# Residue replacements in a minibinder against MoaD

The target was molybdenum cofactor biosynthesis protein MoaD from Actinomycetes.

Target sequence: MIVKVRGVLLRFTDYENEIEIGGGTVRAGLTGLTERYPRLREVLLDRDGTVRPTHLIALNGERLTQGELDREATEDDRVDIVTAISGG

Starting binder sequence: SSKELDDALMAFLPGVFTVDDREELKRLRRRFQRFVKRNQGSFTPEQRELASSISGIFKFRLAQ

In silico complex, binder last:
Amino acid sequence: MIVKVRGVLLRFTDYENEIEIGGGTVRAGLTGLTERYPRLREVLLDRDGTVRPTHLIALNGERLTQGELDREATEDDRVDIVTAISGG
Amino acid sequence: SSKELDDALMAFLPGVFTVDDREELKRLRRRFQRFVKRNQGSFTPEQRELASSISGIFKFRLAQ
């Protein structure tokens, strides 16, 4: 899957905004992203590996709930991480 | 220095996402607001945007 990172989270990915990650599922891909960028883990995931509620995860434009993060994701899938902030 | 201001702003990011206790989160926001008040005249445009993003995250979490 290709993970799109934006906003404040770019400071944790060395300003890379599109990262190719494998893993088979959306959750596994997000975990793999945090292994590549360890500082991202603490702000993206809680201790249980659950995505913090400050972030919206979308698969191909469709918002996923926590339970839906175990959906399969292929190399052609796009996953967006959007941190819920009000831009001015 | 500009690097010191950037490091200080980055130091707020873990807590703004991770502090669970509401009163502790409010105390962190007060520390952040004092830091911004003291230093915002010296922020680069990128540092102003980061501070704005941190403020937005506090606002989101405290509205929950």

All structures and binding effects here were computed rather than measured, and are best read as plausible estimates.

## 1. M10V, T18E, F60R

Together, M10V, T18E and F60R were predicted to be strongly unfavorable for binding, so the starting design remained the parent. Binder Met10 had rested against target Arg11, Thr18 against target Glu42 and Arg52, and Phe60 against target Pro53, Thr54 and Ala84. The variant could not be placed reliably. A carboxylate beside Glu42 and a charge replacing the phenyl ring were both plausible liabilities.

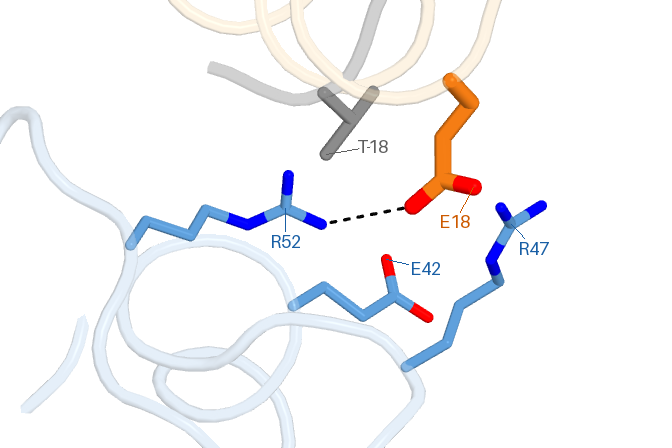
T18E near target Glu42, Arg47 and Arg52, with the old side chain gray, the new one orange and target residues blue. Here and below, any dashes link polar atoms that lie close in one sampled model; the discussion ignores those that don't recur across predictions.

## 2. F17Y, S53F, F60W

Under F17Y, S53F and F60W, predicted affinity went down, and the parent was kept. Binder Phe17 had nestled among target Val43, Thr54, His55 and Thr83, while Ser53 grazed target Val8 and Ile85. Every replacement added bulk, so crowding was possible, though no dependable pose emerged to show it.

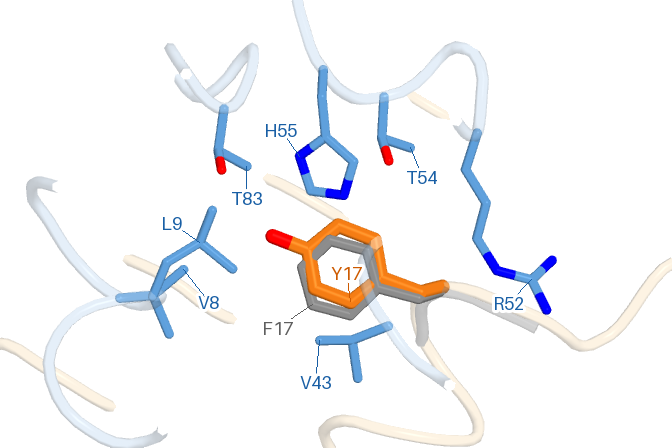
F17Y laid onto the parent's pose, among target Val43, Thr54, His55 and Thr83.

## 3. D6E, S42G, A63S

The computed consequence of D6E, S42G and A63S was stronger binding, and this variant became the parent. Binder Asp6 had lacked a steady partner, whereas Glu6, a methylene longer, formed a salt bridge with target Arg11. Binder positions 42 and 63 made no lasting contact before or after, so the bridge was the likeliest explanation, although it was not tested alone.

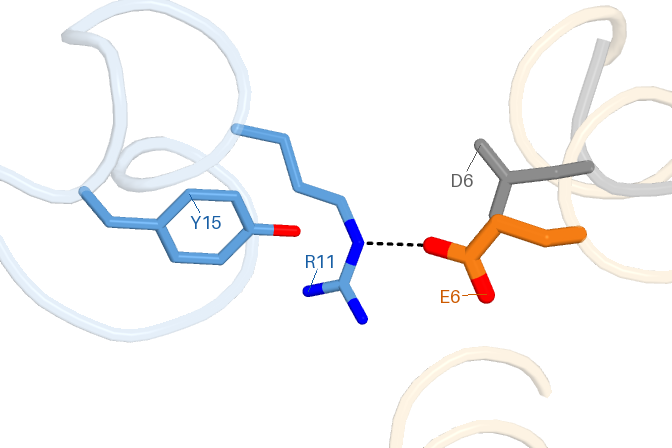
D6E with target Arg11 and Tyr15.

## 4. F17N, L50V

Consider F17N with L50V, which greatly worsened modelled binding and was dropped. No convincing complex was found. A small polar amide was probably a poor substitute for the binder's Phe17 ring against target Val43 and Thr83, and valine may have fallen short of target Arg11, where binder Leu50 had lain.

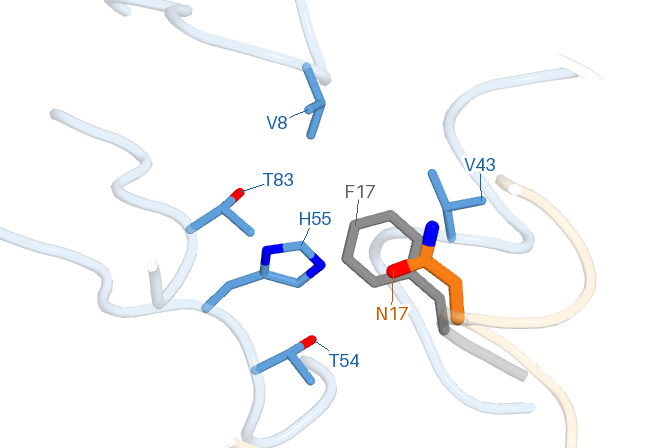
F17N superposed on the parent's pose, with target Val43, Thr54, His55 and Thr83.

## 5. F17H, K59T

The F17H, K59T variant was expected to be far less able to bind, and was set aside. Its placement was uncertain. Binder Lys59 had only brushed target Ser86, so suspicion fell more on binder position 17, where histidine kept a ring but brought polar nitrogens to the patch around target Val43.

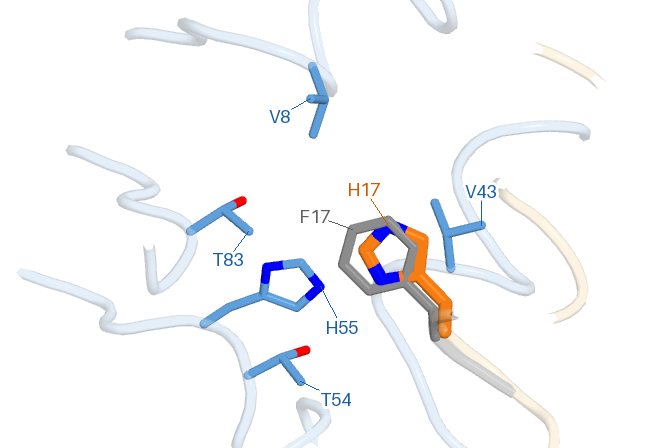
F17H overlaid on the parent's pose, beside target Val43, Thr54 and His55.

## 6. L13V, L50W, K59H

L13V, L50W and K59H had essentially no net effect on predicted binding, so the parent stayed. Binder Val13 kept leucine's contacts with target Val8 and Phe12, position 50 shifted from target Arg11 to Val8, and His59 had no steady partner.

Binder Asp7 took over the Arg11 salt bridge from Glu6. Binder Met10 and Phe17 gained target Val8 and Leu9, respectively, while Thr18 lost target Arg52. Gains and losses may have cancelled.

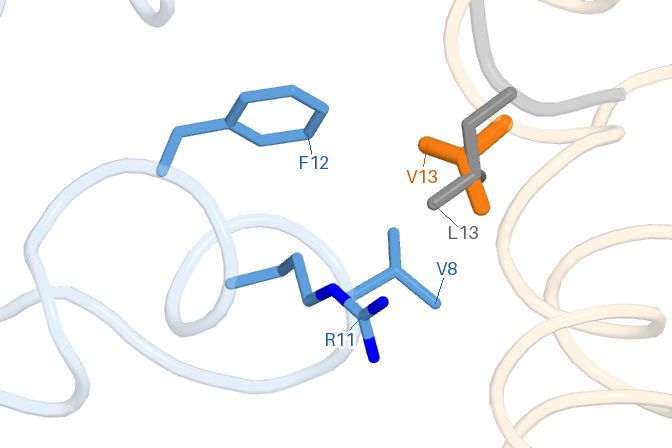
L13V with target Val8, Arg11 and Phe12.

## 7. F17W, I57W

Under F17W and I57W, computed affinity fell steeply, and neither was retained. Binder Phe17 and Ile57 had both touched target Thr83, from helices 1 and 3. Two indoles converging there may have been too much, but the variant's geometry remained unresolved.

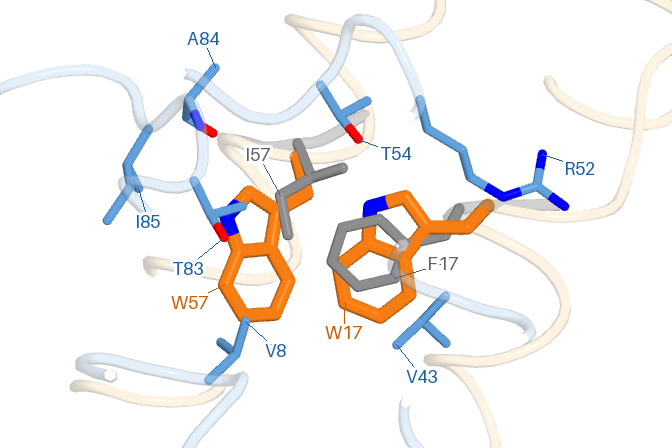
F17W and I57W laid onto the parent's pose, near target Val43, Thr54, Thr83 and Ile85.

## 8. L13D, P14A

The predicted result of L13D and P14A was much weaker binding, leaving the parent in place. Binder Leu13 had covered target Val8 and Phe12, while Pro14 skimmed target Glu42 and Val43. There was no trustworthy new pose, but burying aspartate against hydrophobic side chains would presumably have been costly.

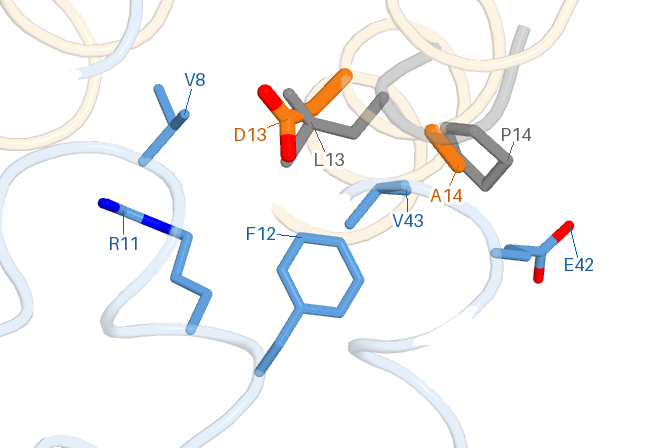
L13D and P14A superposed on the parent's pose, with target Val8, Phe12, Glu42 and Val43.

## 9. M10Q, I57K

Take M10Q with I57K, which sharply worsened modelled binding and was discarded. Binder Met10 and Ile57 had offered nonpolar surfaces to target Arg11 and Thr83, respectively. The variant found no settled pose, perhaps because an amide and a charged amine are harder to strip of water.

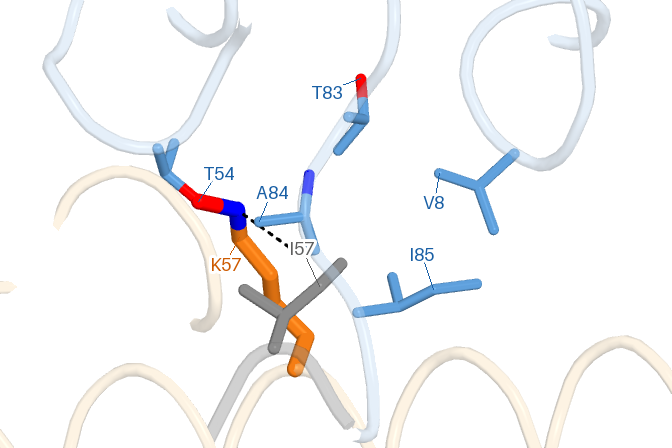
I57K near target Thr83, Ala84 and Ile85.

## 10. L13I, S53Y

The L13I, S53Y variant was predicted to bind less well and was not adopted. Binder Tyr53 reached target Val8 and Thr83 and hydrogen-bonded to His55, but binder Ile13 left target Val8 and Phe12 and merely grazed Val43.

Binder Pro14, Phe17 and Ile57 picked up target Glu42, Arg52 and Thr54, respectively, while binder Met10, Phe17 and Thr18 lost target Arg11, Thr83 and Arg52. The new hydrogen bond apparently did not pay for this rearrangement.

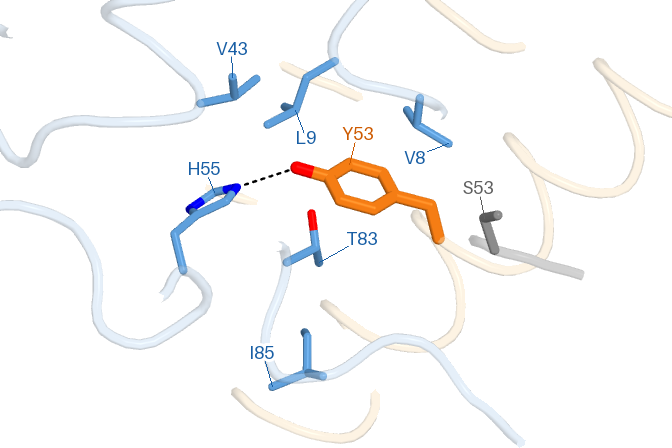
S53Y with target Val8, His55 and Thr83.

## 11. F17M, R61H

F17M with R61H was computed to be highly unfavorable for binding, and the parent stood. Binder Phe17 and Arg61 had both leaned on target Thr54. Methionine's flexibility or histidine's shorter reach could have mattered, but without a credible pose the contacts could not say.

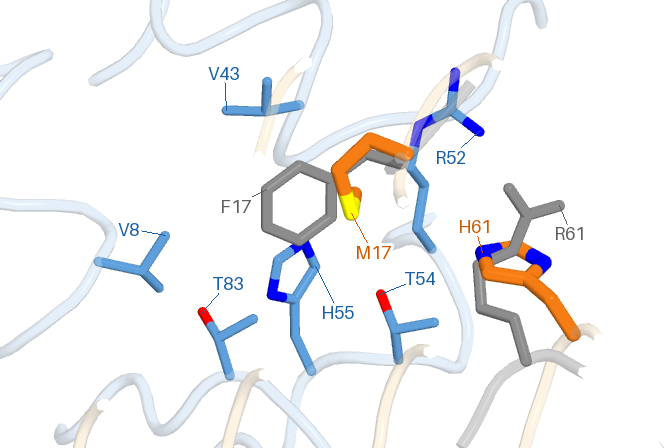
F17M and R61H near target Val43, Arg52, Thr54 and His55.

## 12. L5N, K59S

Under L5N and K59S, predicted affinity went up, giving a new parent. Binder position 5 still had no steady contact, and Ser59, like lysine, only brushed target Ser86. Nearby, however, binder Gly56 gained a backbone-to-backbone hydrogen bond with Ser86, while Phe60 lost target Pro53. The benefit may therefore have been indirect, through a small change in seating.

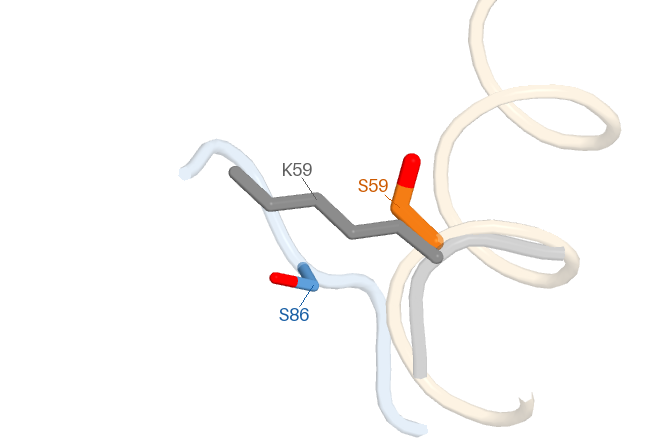
K59S beside target Ser86.

## 13. P14V, F17L

The modelled consequence of P14V and F17L was much stronger binding, and both were carried forward. Where proline had made only glancing contact, binder Val14 sat against target Phe12 and Val43. Binder Leu17 kept Val43 but gave up target Thr54, His55 and Thr83.

Binder Thr18 gained target Val43 and a backbone hydrogen bond to target Arg52, which also formed a salt bridge with binder Asp20. Binder Leu50 lost a contact with target Val8. Removing proline may have relaxed helix 1, and a compact, branched hydrophobe at 17 may have let it settle closer, but neither replacement was isolated.

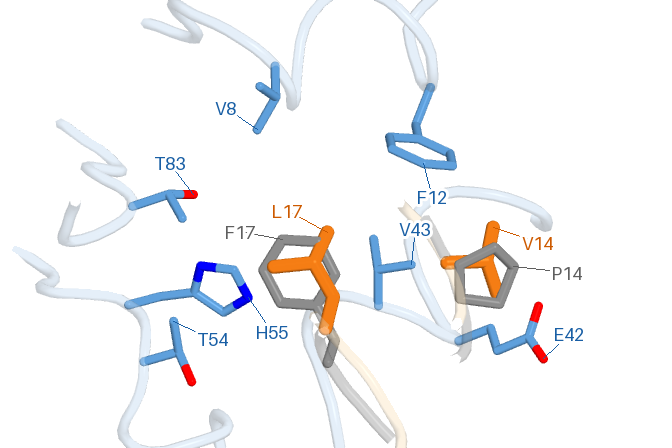
P14V and F17L with target Phe12, Val43, Thr54 and His55.

## 14. E23A, E46D

Consider E23A with E46D, which left predicted binding about where it was and did not displace the parent. Binder position 23, on helix 2, had no stable target contact either way, and both acids at 46 only skimmed target Arg11, so little seemed to be at stake.

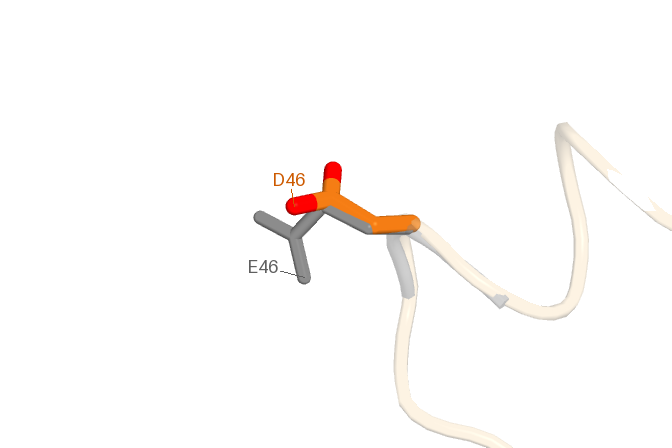
E46D, with no target residue close enough to be drawn.

## 15. V14N, F60G

The V14N, F60G variant was expected to bind far more weakly and was rejected. Binder Asn14 lost valine's snug fit against target Phe12 and Val43, just grazing Glu42 and Val43. Binder Gly60 gave up the ring's contacts with target Thr54, Ala84 and Ile85, and scarcely reached Ser86. Lost nonpolar packing on both helices was the probable cause.

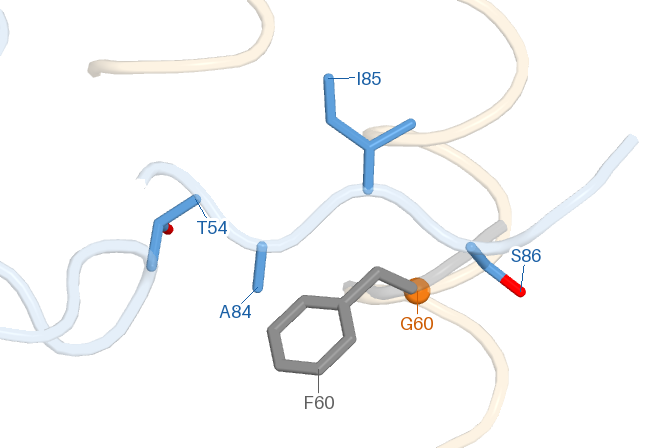
F60G with target Thr54, Ala84, Ile85 and Ser86.

## 16. L13A, L50E, F60Y

L13A, L50E and F60Y were predicted to be very unfavorable for binding and were not kept. Binder Glu50 added a salt bridge to target Arg11, and Tyr60 kept the ring's contacts while adding target Ser86. However, binder Ala13 lost target Val8, retaining only Phe12. Binder Val14 and Ile57 lost target Val43 and Ile85, respectively, and Thr18 lost its hydrogen bond to target Arg52. The additions apparently could not offset looser hydrophobic packing.

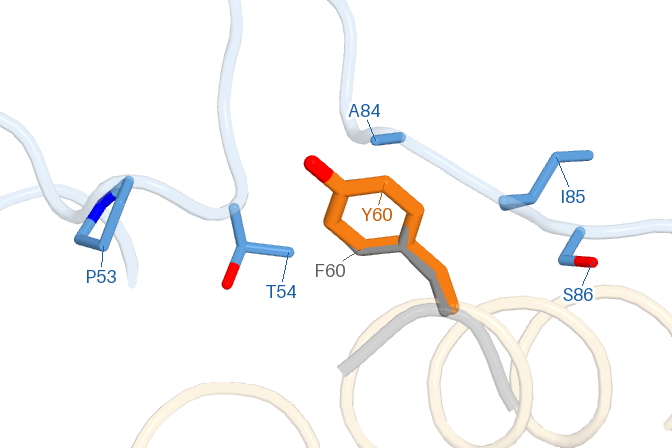
F60Y near target Thr54, Ala84, Ile85 and Ser86.

## What the predictions favored

The best design was variant 13, carrying L5N, D6E, P14V, F17L, S42G, K59S and A63S. It had a confidently modelled interface and was predicted to bind far better than the start.

Final binder sequence: SSKENEDALMAFLVGVLTVDDREELKRLRRRFQRFVKRNQGGFTPEQRELASSISGIFSFRLSQ

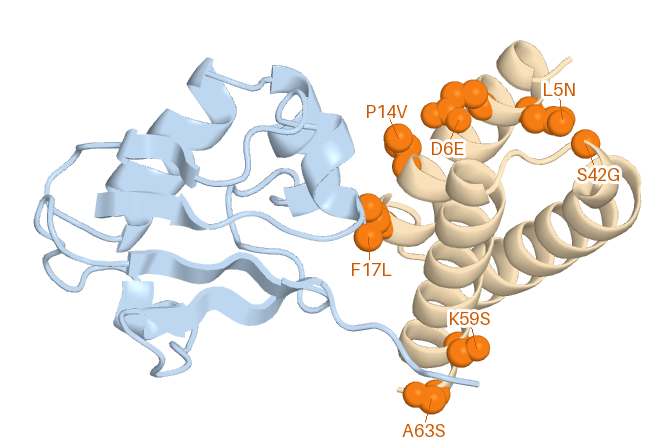
The final complex, with the target pale blue, the binder pale orange and side chains that differ from the start as orange spheres.

On binder helix 1, the predictions favored medium-sized nonpolar side chains, Met10, Leu13, Val14 and Leu17, over target Val8, Arg11, Phe12 and Val43. Beside them, binder Thr18 and the acidic Asp20 held target Arg52. On helix 3, they favored aliphatic Leu50 against target Arg11, Ile57 against target Thr83 and Ile85, and aromatic Phe60 over target Thr54, Ala84 and Ile85, with the binder's Gly56 backbone bonded to target Ser86.

Because replacements always came in groups, the warnings are inferences. The predictions disfavored polar or charged residues at binder positions 13, 14, 17 and 57, very small ones at 13 and 60, and added aromatic bulk at 17, 53 and 57. They also argued against accepting a new salt bridge or hydrogen bond at the expense of the hydrophobic fit.